Engineer: The target is a CHRD domain-containing protein from Pedobacter, possibly just one domain of it: MPVLALLFFSACKKEVYTSEIYIRKQWKVDLSAAKITPTIAGRTDHAVAVLYLMDNNELHYDVYFDQPLQNGDVPGAVKINLGAAGANGAVLIDLKNPAFDTNRESKGSLIIDAQTANALTNQSNYLVVVSQQQAAGLVRGQVNN

The starting design is an 84-residue minibinder: QRSRESRESASRMFRLFRDIIRGADPEIAEILLSLLNNGTMYLRVVEKDDDTVEFRLSVEKDGKRRKYVLTYNKKTGKKDLKEV

A model of the two together, with the target as the first chain:
Amino acid sequence: MPVLALLFFSACKKEVYTSEIYIRKQWKVDLSAAKITPTIAGRTDHAVAVLYLMDNNELHYDVYFDQPLQNGDVPGAVKINLGAAGANGAVLIDLKNPAFDTNRESKGSLIIDAQTANALTNQSNYLVVVSQQQAAGLVRGQVNN
Amino acid sequence: QRSRESRESASRMFRLFRDIIRGADPEIAEILLSLLNNGTMYLRVVEKDDDTVEFRLSVEKDGKRRKYVLTYNKKTGKKDLKEV
């Protein structure tokens, strides 16, 4: 009965600590064509945006269409703008054209300044994705109400 | 230079965590995203062995702190979420 061998194996195992990560705030945003202002006709597209704001003001984003875009449309620019639901406002964060892959997903990160991070967490703002066919916006959802 | 190297390592591990959540089965993904929504999170990444990574989460929300461990097996792709 090799009890000693079992104890040695247990004593030799140690956890390897690799990373500590602090997330100030995370959002899951449902994006729909129904929330575009003014109303667009004939579209029922939907997407999801997951945002993570880190303690160093790095903003990580993952934006994906959970179904194929209607009418063979092509997603383009992504912006976060100031504004309450139903209102349009100034650009807060411009992700420009963060290219969507073959899975209809765009992932990335950027450093934002303290004022922008404060606005993202404390002021009403929304995420909008434009498309080739809907240059003013295809899907929208509030990040912060 | 050390703080830059640490930030790069943390960023890499966070991207792994994000990708694992995105690729998780719908039940685990929904639980984690609902848990994290509008909350503050501390994430510790621990490489347990060659095949296993643990993501230890401390989530603070509405004055409550809850702790979870998400275990990821790199060999099989299996993901397991447990409250601790």

Where does it sit?

Analyst: On the target's strands. The binder's first strand pairs with target residues S19 to Q26, while its first two helices cover a face bearing V50, Y52 and Y64. Structures and binding effects here are all computed, not measured, and may be mistaken. Each step is compared with the reference, the best design so far.

Engineer: What affinity change is expected for F14L/I21E?

Analyst: A large decrease. In the first helix, F14 rests against target I21, I23, Y52, M54 and H60, and the binder's I21 grazes target Y52. The variant cannot be placed reliably. Shrinking the ring and adding charge near this hydrophobic patch could each contribute.

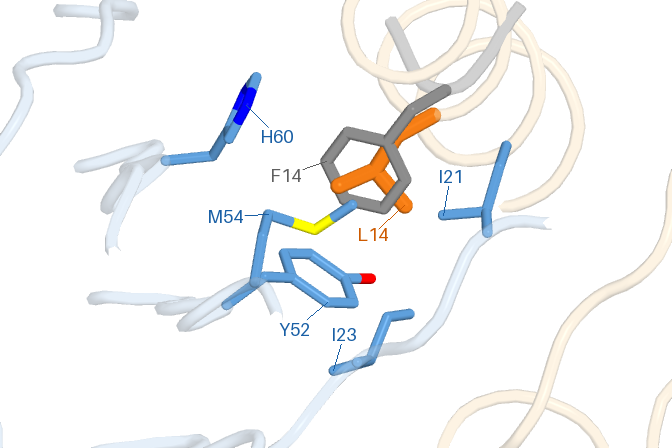
F14L beside target I21, I23, Y52, M54 and H60, with the old side chain gray, the new orange and target residues blue. Here and below, any dashes link polar atoms that lie close in one sampled model; only those that persist from model to model count as bonds in the text.

Engineer: How does M13V compare with the reference?

Analyst: It is predicted to bind far worse. M13 lies against target S19, and with valine no dependable pose emerges. Valine is shorter and less suited to a helix, though that small contact hardly explains such a loss.

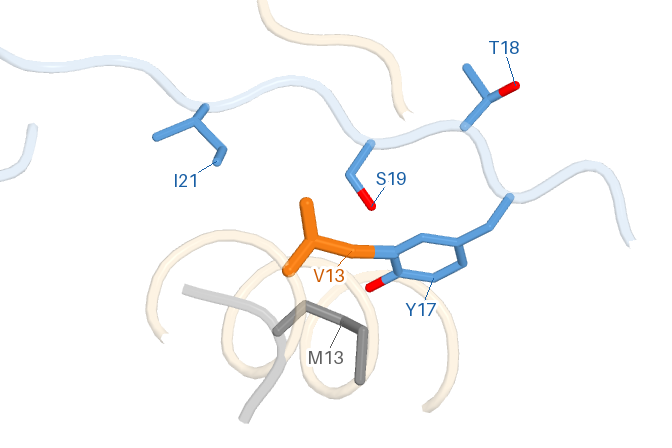
M13V near target Y17, T18, S19 and I21.

Engineer: Is the effect of L33Q positive, negative or null?

Analyst: Negative, in the prediction. Leucine in the second helix touches target K28 and V50. Glutamine instead hydrogen-bonds to target Q26, while binder N37 loses its bonds to Q26 and K28. The polar contact apparently cannot make up for the nonpolar fit.

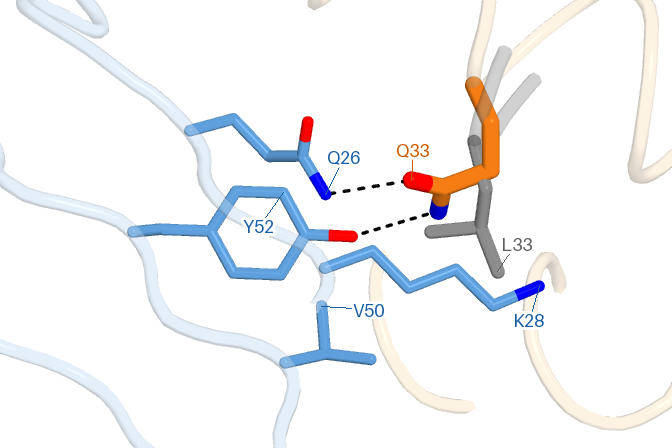
L33Q among target Q26, K28, V50 and Y52.

Engineer: Is binding worse or better with N38K/T40I?

Analyst: Much worse, as modelled, with no trustworthy pose. On the pairing strand, N38 hydrogen-bonds to target K25, and T40 to the backbone of target R24. Lysine would bring like charges together and isoleucine lacks a hydroxyl, so either might be responsible.

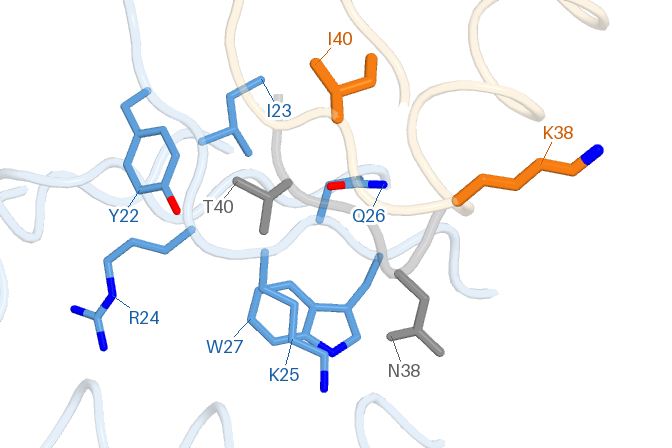
N38K/T40I along target Y22 to W27.

Engineer: Does R22E/E30D make the binder less effective?

Analyst: Yes, far less by prediction, and its placement becomes uncertain. R22 in the first helix forms a salt bridge with target E105, and E30 in the second with target K28. Aspartate keeps its charge, so I suspect the reversal beside E105, but neither replacement is isolated.

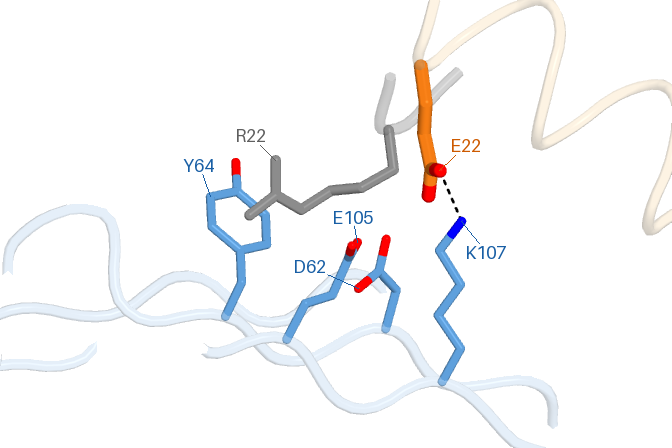
R22E near target D62, Y64, E105 and K107.

Engineer: What change is expected from R18Y/E47K/K48R?

Analyst: A steep drop in predicted affinity, without a credible pose. R18 lies against target Y52 and K107, so tyrosine removes a like-charge pairing but adds a rigid ring. On the strand, E47 only brushes target V16 and K48 has no lasting contact. The cause is unresolved.

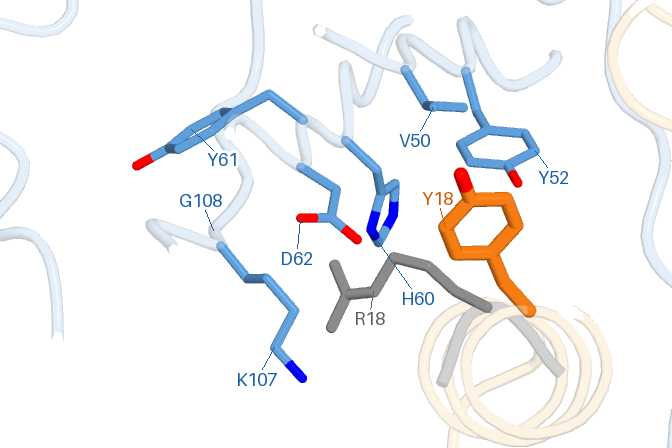
R18Y, laid onto the earlier pose, near target Y52, H60, D62 and K107.

Engineer: How does R18W/R22N/R44M compare?

Analyst: Its predicted binding is far weaker, again with no reliable placement. The arginines at 22 and 44 formed salt bridges with target E105 and E20, which neutral side chains cannot do. Tryptophan might also crowd target Y52.

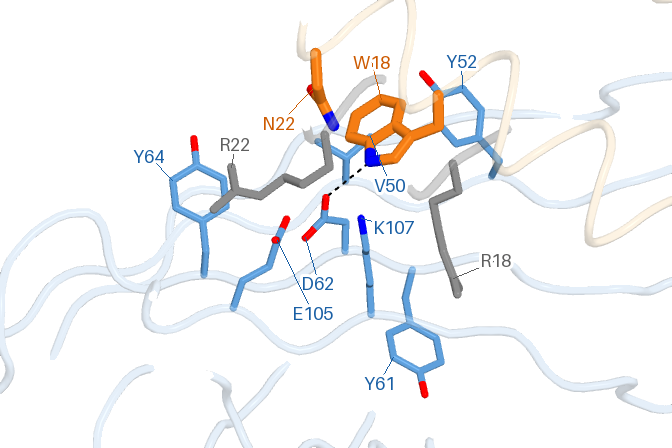
R18W and R22N near target Y52, D62, Y64, E105 and K107.

Engineer: Which way does A10P/T40V/R56K move affinity?

Analyst: Sharply down, in the model, and the pose is unresolved. Proline may distort the first helix where it skims target S19 to I21. Valine lacks the hydroxyl that T40 offers target R24. R56, on the second strand, had no stable contact.

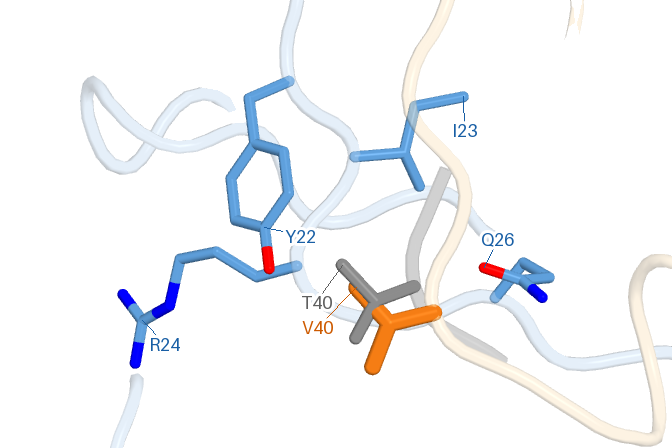
T40V beside target Y22, I23, R24 and Q26.

Engineer: Is binding worse or better with R7E/T40S?

Analyst: Better, by prediction, so both replacements enter the reference. Serine touches target Y22 and R24, though the backbone hydrogen bond is not seen here. Position 7 stays clear of the target. A small polar residue may suit the strand edge, but the contacts don't clearly explain the gain.

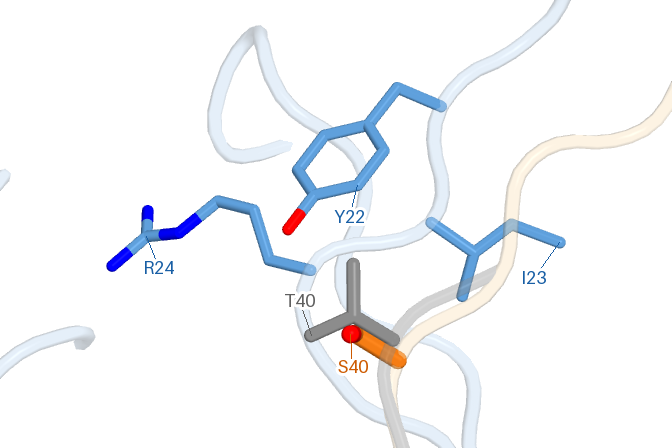
T40S beside target Y22, I23 and R24.

Engineer: Does R2S/F14N make it less effective?

Analyst: No, it is predicted to be about equally effective, and the reference stays. Position 2 has no regular contact either way. N14 leaves the hydrophobic patch and the pose shifts: binder R12 now pairs with target D62, while binder R22 loses Y64 and E105. The new arrangement may compensate for the missing ring.

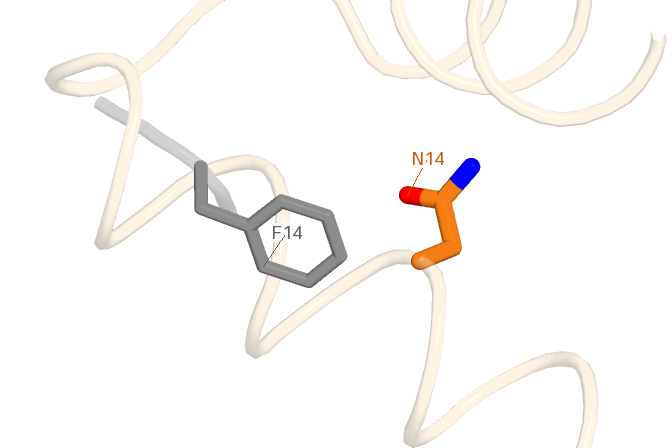
F14N, with the old binder laid onto the new pose and no target residue near enough to draw.

Engineer: What is expected from A29R?

Analyst: An increase in predicted affinity, and it is carried forward. Alanine in the second helix made no lasting contact, whereas arginine forms a salt bridge with D66 in a target loop. Its length and charge probably bring that acid within reach.

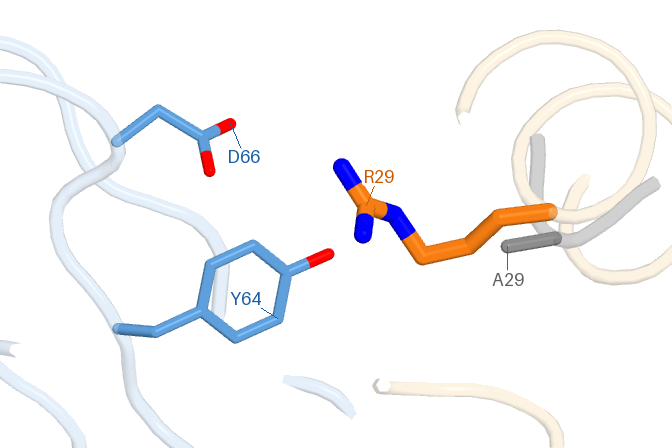
A29R near target Y64 and D66.

Engineer: How does S6E/S9H/E30D compare?

Analyst: It is predicted to bind better and becomes the reference. Position 6 remains off the target, H9 gives up serine's hydrogen bond to target Y17, and D30 keeps the bridge to target K28. Elsewhere, binder R29 gains a hydrogen bond to target Y64, and binder D50 a bridge to target K14. No single replacement can take the credit.

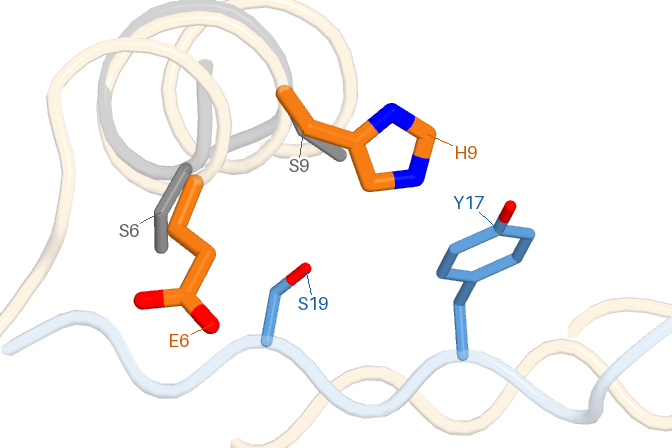
S6E and S9H near target Y17 and S19.

Engineer: Is the effect of R29E positive, negative or null?

Analyst: The computed effect is negative. Arginine bonded to target Y64 and D66, while glutamate merely grazes Y64 and is probably repelled by D66. Together with A29R, this supports a long, positive side chain here.

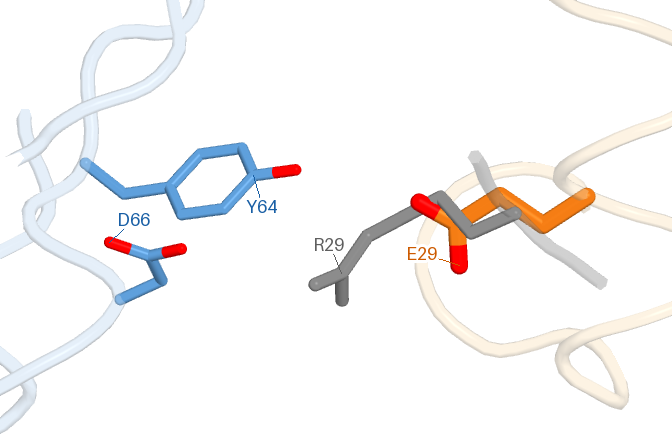
R29E near target Y64 and D66.

Engineer: Is binding worse or better with R22M/M41T?

Analyst: Better, as modelled, and both are kept. M22 gives up bonds to target E105 and N103 and settles against D62 and Y64, so that salt bridge is dispensable here. T41 retains the backbone pairing and side-chain contact with target I23. Threonine's preference for strands may help.

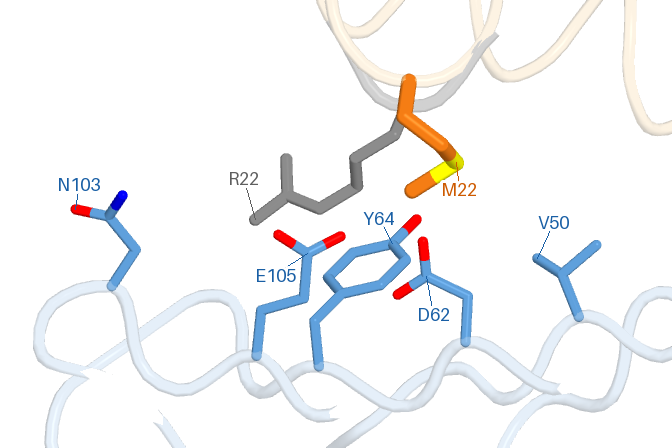
R22M among target V50, D62, Y64, N103 and E105.

Engineer: Does N38G/T41M make it less effective?

Analyst: Yes, less effective in the prediction. Glycine keeps the backbone pairing with target Q26 but loses the hydrogen bond to K25, and may loosen the strand. Methionine meets target I23 just as threonine does.

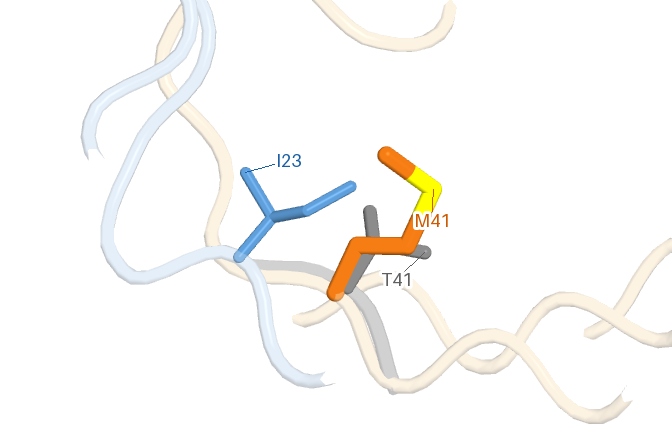
T41M beside target I23.

Engineer: What change is expected with T41M/V46I?

Analyst: A decrease in predicted affinity, although I46 now rests on target E15 and Y17, where valine only skimmed the target's strand. Position 41 keeps its contacts with target I23. Both returns to methionine fare worse, which points toward threonine without isolating it.

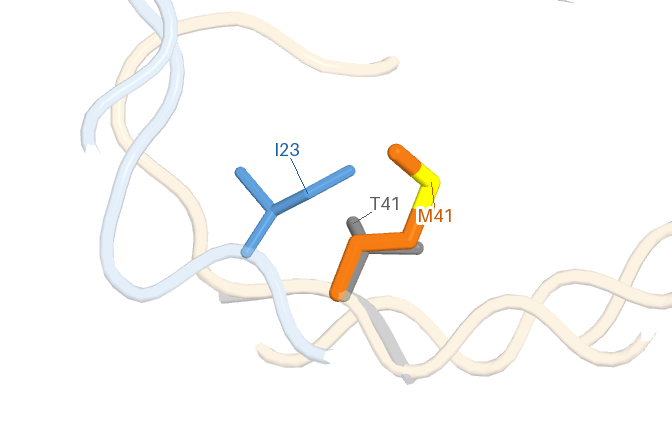
T41M against target I23.

Engineer: Which design is best overall, and what does this target want?

Analyst: The best carries S6E/R7E/S9H/R22M/A29R/E30D/T40S/M41T. It is predicted to bind far better than the start, with a confidently modelled interface: QRSREEEEHASRMFRLFRDIIMGADPEIRDILLSLLNNGSTYLRVVEKDDDTVEFRLSVEKDGKRRKYVLTYNKKTGKKDLKEV

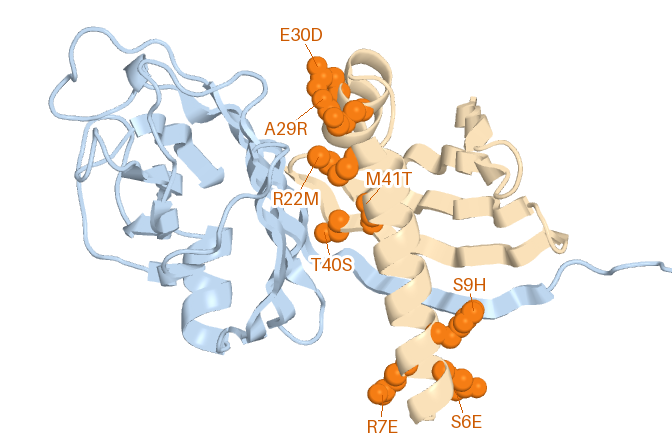
The final complex, with the target pale blue, the binder pale orange and side chains that differ from the start as orange spheres.

Analyst: The predictions favor a binder strand paired with target S19 to Q26, with N38 bonding to target K25, a small polar residue at 40 and probably threonine at 41. On the helices, they favor methionine at 13, leucine at 33 against target V50, and arginine at 29 by target Y64, although its bridge to D66 is absent from the final model. Acids at 19 and 30 meet target K107 and K28, and M22 lies against target Y64. F14 covers the hydrophobic patch, though a shifted pose does comparably without it.

They disfavor valine at 13, glutamine at 33 and glutamate at 29. Aromatics at 18, proline at 10, glutamate at 21 or 22, lysine or glycine at 38, and branched hydrophobics at 40 also look risky, but appear only alongside other replacements.